Scientist: The target is a PTS EIIA type-2 domain-containing protein from Lacticaseibacillus: MLATYTNLNAISTNQDYSTASTALHAAGTLLERGGFSNPAYTDAILDNYQHNGAYFVIAPGIALPHARPIGVLKSGISILTLKTPLDFGNTANGPADLIVALAATGNNDHLALLSQLVTTLSDRWRYQQLVAAESAAALYQLLE

The starting nanobody, numbered sequentially along its chain, is: EVQLVESGGGLVQAGGSLRLSCVASGIGASVDAMAWYRQPPGNERDWVATIINDWINYADSVKGRFTVSRDNAKNTLYLQMNSLEPEDTATYYCWDWLDEIWGQGTLVTVSS

Colleague: Every structure and outcome here is computed, not measured.

Scientist: The first round is L98V, in the binder's CDR3. The leucine rests against the target's helical H110 and L111. What happens?

Colleague: It is predicted to be tolerated, with no gain, so the starting design remains the incumbent. Valine touches the target's N107 and H110, and binder E100 adds contacts with target H66 and A67, perhaps offsetting the shorter reach.

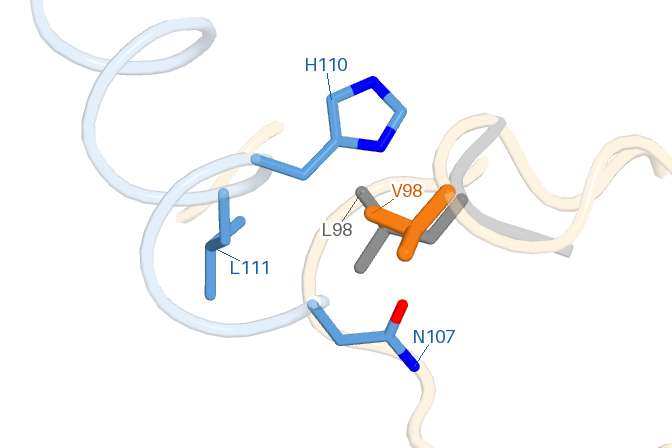
L98V beside target N107, H110 and L111, with the old side chain gray, the new one orange and the target's residues blue. Throughout, dashed lines are the polar contacts of just the one model drawn; the discussion ignores those that don't recur across predictions.

Scientist: What about N57M in CDR2? The asparagine hydrogen-bonds to the backbone of target I58, in a loop.

Colleague: It ranks about level and is not kept. Methionine lies against target A59, and that nonpolar contact may make up for the lost bond.

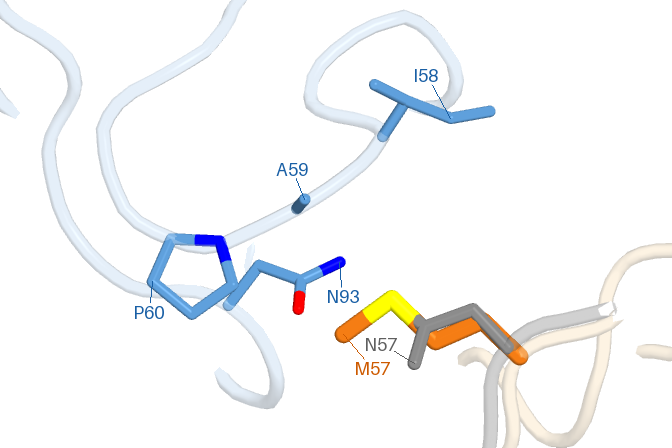
N57M with target I58, A59, P60 and N93.

Scientist: Also in CDR2, I52 sits against L114, S115 and V118 on a target helix. How does I52P fare?

Colleague: Computed binding goes down sharply, and no reliable pose emerges. Proline may distort the binder's backbone as well as remove the isoleucine's hydrophobic contact.

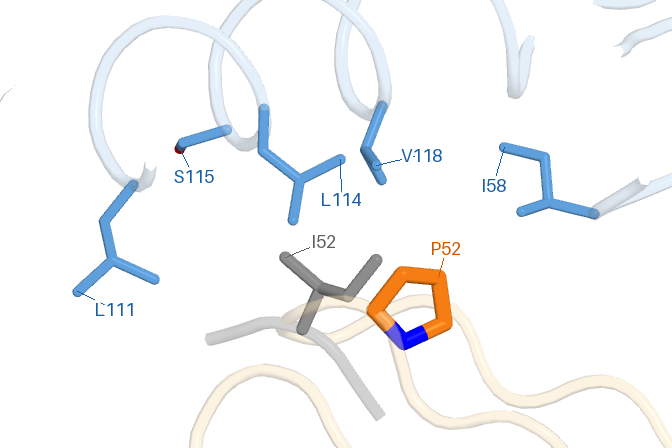
I52P with target I58, L111, L114, S115 and V118.

Scientist: And W95R in CDR3? The tryptophan leans on the target's N52 and Y55.

Colleague: That ranks worse. Arginine still reaches Y55 but not N52, and binder E100 loses its hold on target N48 and A67. Despite new contacts elsewhere, a flexible, charged chain seems a poor substitute for the broad ring.

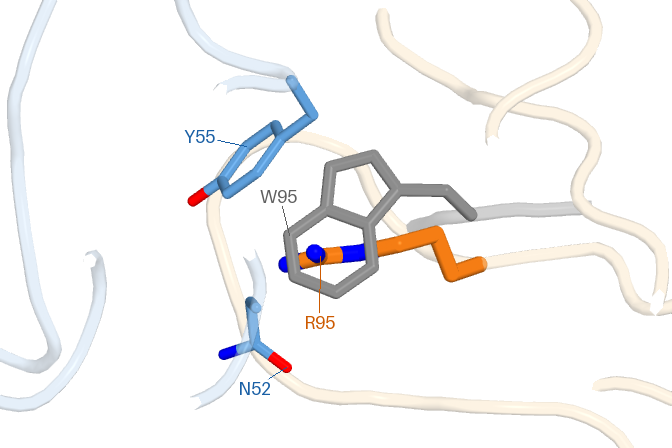
W95R with target N52 and Y55.

Scientist: What does I52E do to the isoleucine's contact with target L114, S115 and V118?

Colleague: It is predicted to be severely damaging, leaving no trustworthy model of the complex. Burying a carboxylate against leucine and valine would probably cost it water without supplying a countercharge.

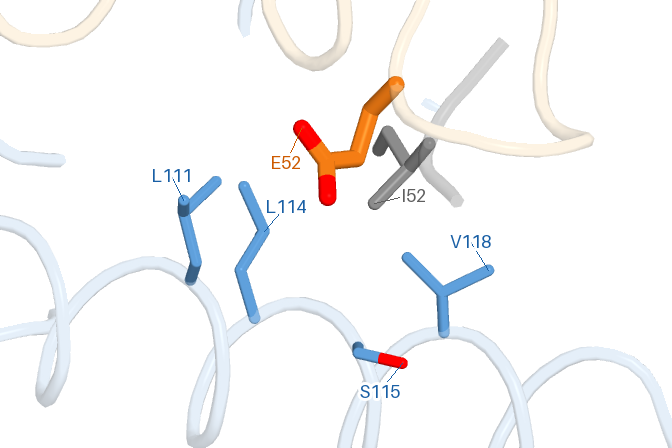
I52E with target L111, L114, S115 and V118.

Scientist: In CDR3, D99 only grazes the target's R68 and N107. What comes of D99S?

Colleague: Computed binding holds steady, and the incumbent stays. The serine's backbone hydrogen-bonds to R68, which needs no particular side chain, so the charge looks dispensable in this design.

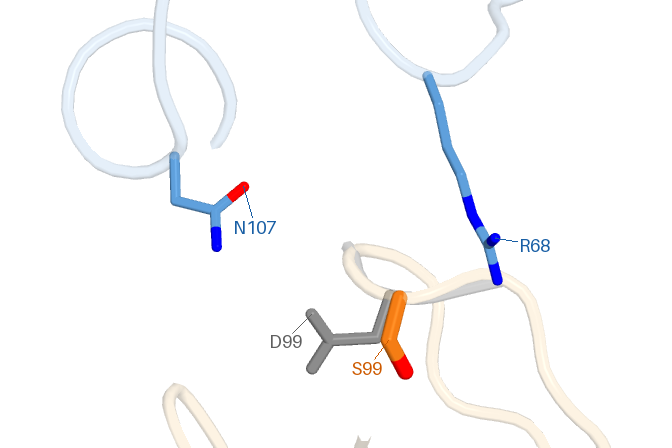
D99S with target R68 and N107.

Scientist: Suppose the mutation is I52V, shortening the side chain that meets target L114, S115 and V118.

Colleague: The score is much the same, so isoleucine stays. Valine touches the same residues, presumably because it is also compact, branched and nonpolar.

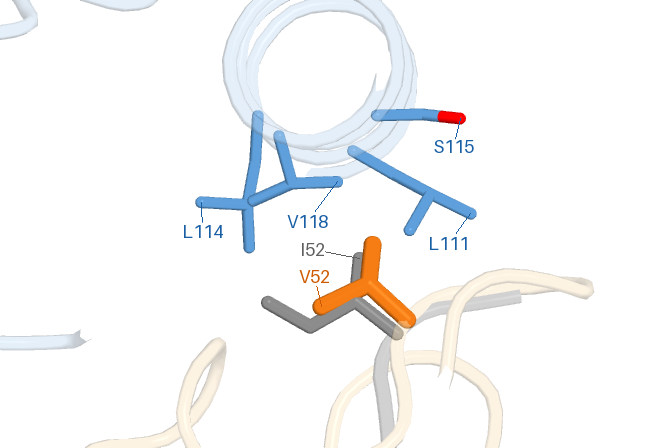
I52V with target L111, L114, S115 and V118.

Scientist: And I52Y, putting a ring where isoleucine meets that helix?

Colleague: It is far inferior by the score. Tyrosine contacts target I58, L114 and V118, but binder N53 leaves target L111, and binder W55 and W97 lose hydrogen bonds to target S122 and H66. The ring likely pushes its neighbours out of position.

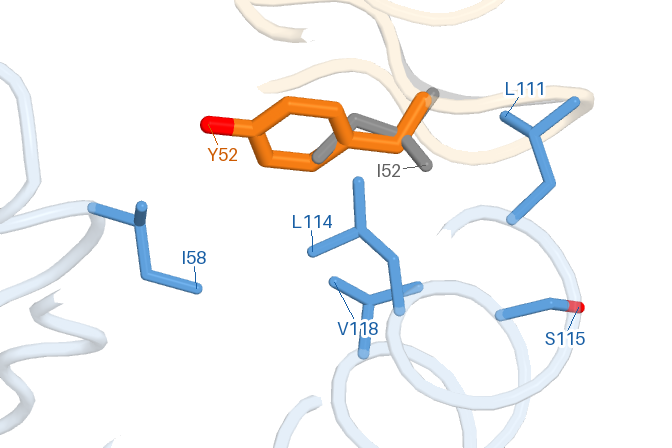
I52Y with target I58, L111, L114, S115 and V118.

Scientist: How does L98F compare with the leucine against target H110 and L111?

Colleague: It ranks alongside the incumbent without replacing it. Phenylalanine keeps those contacts and adds target L114, while binder E100 forms a salt bridge with target R68. The position seems to accept several hydrophobic sizes, and extra contacts need not bring a gain.

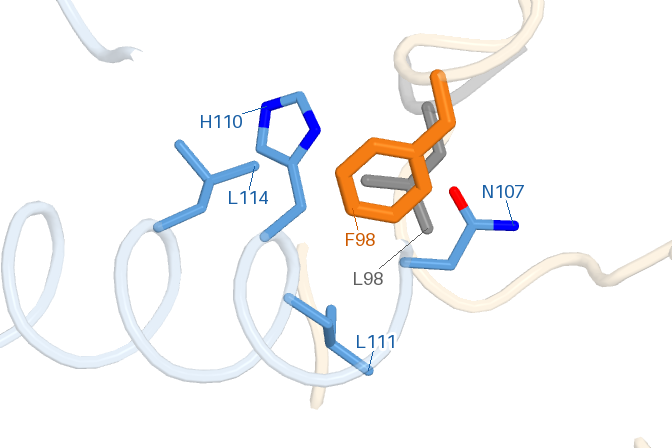
L98F with target N107, H110, L111 and L114.

Scientist: Now E100Q in CDR3. The glutamate touches target A67 and hydrogen-bonds to N48 and the backbone of R68.

Colleague: Computed binding goes up, making this the new incumbent. Glutamine hydrogen-bonds to target N48, Y55 and H66. Binder D99 gains a bond to target N107, though binder W55 loses its bond to S122. An amide can donate as well as accept hydrogen bonds, and is cheaper to bury than a charge, which may suit this polar site.

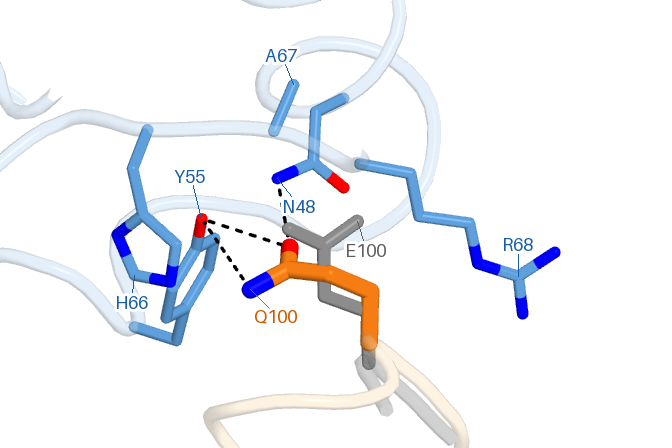
E100Q with target N48, Y55, H66, A67 and R68.

Scientist: With Q100 in place, what does I52E do? The isoleucine still lies on target L114, S115 and V118.

Colleague: It ranks far worse, again without a dependable pose. The CDR3 change apparently cannot compensate for a charge on this largely nonpolar patch.

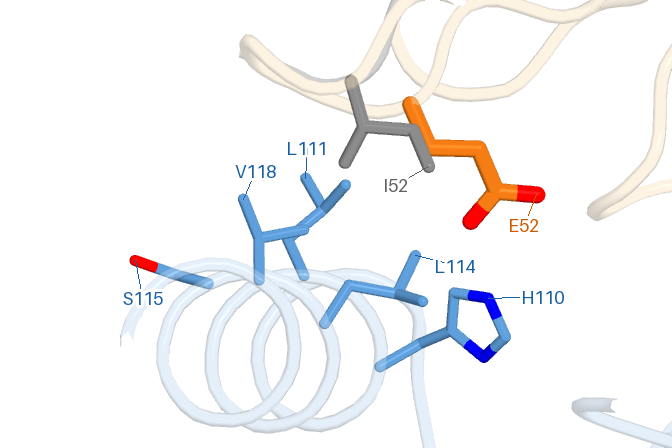
I52E with target H110, L111, L114, S115 and V118.

Scientist: What about D99T? The aspartate now hydrogen-bonds to target N107 and, through its backbone, to R68.

Colleague: It is predicted to be damaging. Threonine keeps only the backbone bond, and binder Q100 loses its bond to target Y55. Serine is tolerated in the starting design, so either threonine's branching fits poorly or aspartate matters more beside Q100. These rounds cannot tell us which.

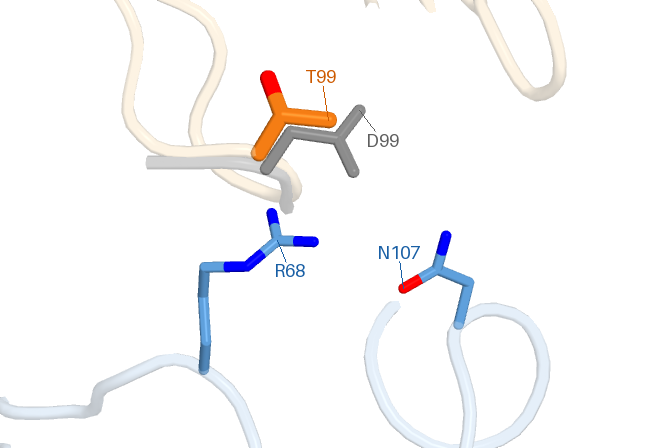
D99T with target R68 and N107.

Scientist: Take I52W, replacing the isoleucine on target L114, S115 and V118.

Colleague: Computed binding goes down steeply. Tryptophan reaches target I58, L64, L114, L117 and V118, but binder D32 and N53 come off target L111, and binder W47 leaves target N93. As with tyrosine, the bulk probably shifts how the nanobody sits.

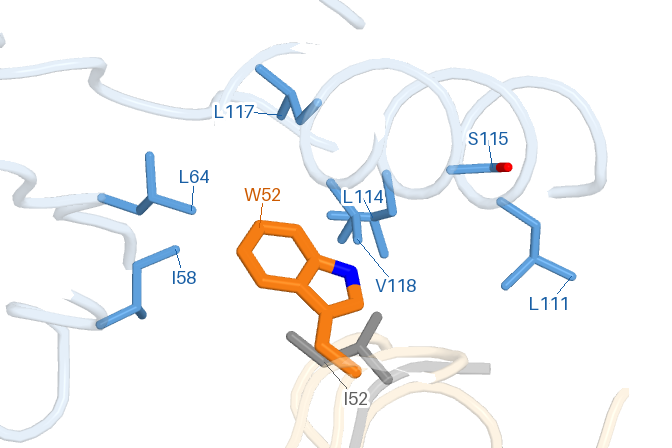
I52W with target I58, L64, L111, L114, S115, L117 and V118.

Scientist: In CDR3, W97 nestles among target Y55, F56, I58, H66 and L114, and hydrogen-bonds to H66. What does W97F do?

Colleague: It is predicted to be advantageous and joins Q100 in the incumbent. Phenylalanine keeps Y55, I58, H66 and L114, giving up F56 and the hydrogen bonding. Binder D46 and W55 gain bonds to the target backbone at A92 and V118, while some other contacts lapse, including binder D99's bond to N107. The smaller ring may let the binder settle better, though the contacts alone don't establish that.

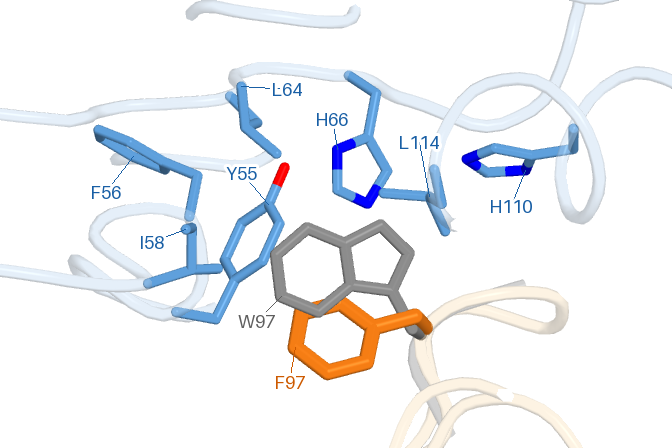
W97F with target Y55, F56, I58, L64, H66, H110 and L114.

Scientist: Then F97L, where the phenylalanine presses against target Y55, I58, H66 and L114?

Colleague: That is inferior by the score. Leucine makes a backbone hydrogen bond to H66 but loses the ring's packing, and binder D46 lets go of target A92. Leucine probably fills the pocket too poorly.

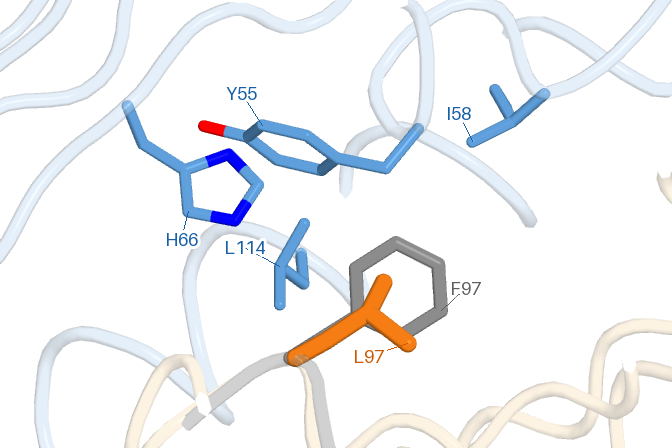
F97L with target Y55, I58, H66 and L114.

Scientist: And F97I, changing the same phenylalanine in that pocket?

Colleague: It ranks worse, so F97 stays. Isoleucine only brushes target H66 and L114, and binder D46's bond to A92 again disappears. Hydrophobicity alone seems insufficient, since both aromatic residues make contacts that these aliphatic ones miss.

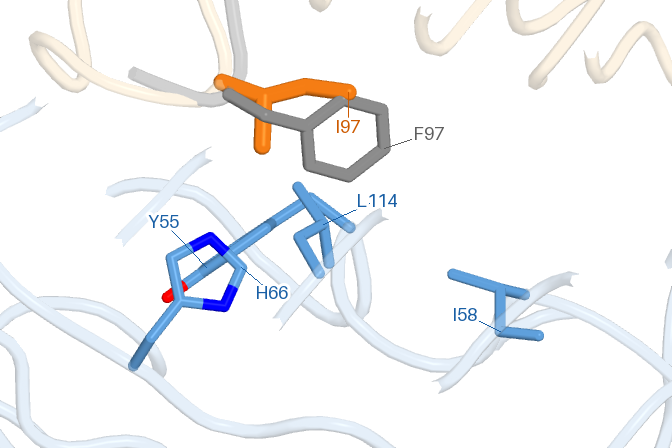
F97I with target Y55, I58, H66 and L114.

Scientist: Which design is best overall?

Colleague: The one carrying W97F and E100Q, which ranks far better than the start and has a confidently predicted interface: EVQLVESGGGLVQAGGSLRLSCVASGIGASVDAMAWYRQPPGNERDWVATIINDWINYADSVKGRFTVSRDNAKNTLYLQMNSLEPEDTATYYCWDFLDQIWGQGTLVTVSS

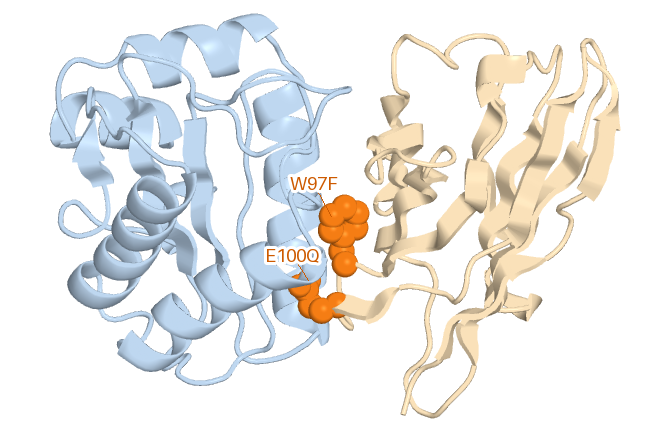
The final complex, with the target pale blue, the binder pale orange and the side chains that differ from the start as orange spheres.

Scientist: So what does this target want from a binder?

Colleague: The predictions favor a compact, branched hydrophobic residue, isoleucine or valine, at binder position 52 against the target's L114 and V118. At 97 they favor an aromatic ring among target Y55, I58, H66 and L114, with phenylalanine ahead of tryptophan. At 100 they prefer a neutral amide near target N48 and H66, and at 95 tryptophan against target N52 and Y55.

Position 98 accepts valine, leucine or phenylalanine, and 57 accepts asparagine or methionine. Binder D32, D46, W47, N53, W55 and W102 also make modelled contacts, but their preferences are untested. The predictions argue against proline, glutamate or large rings at 52, arginine at 95, leucine or isoleucine at 97, and threonine at 99 beside Q100.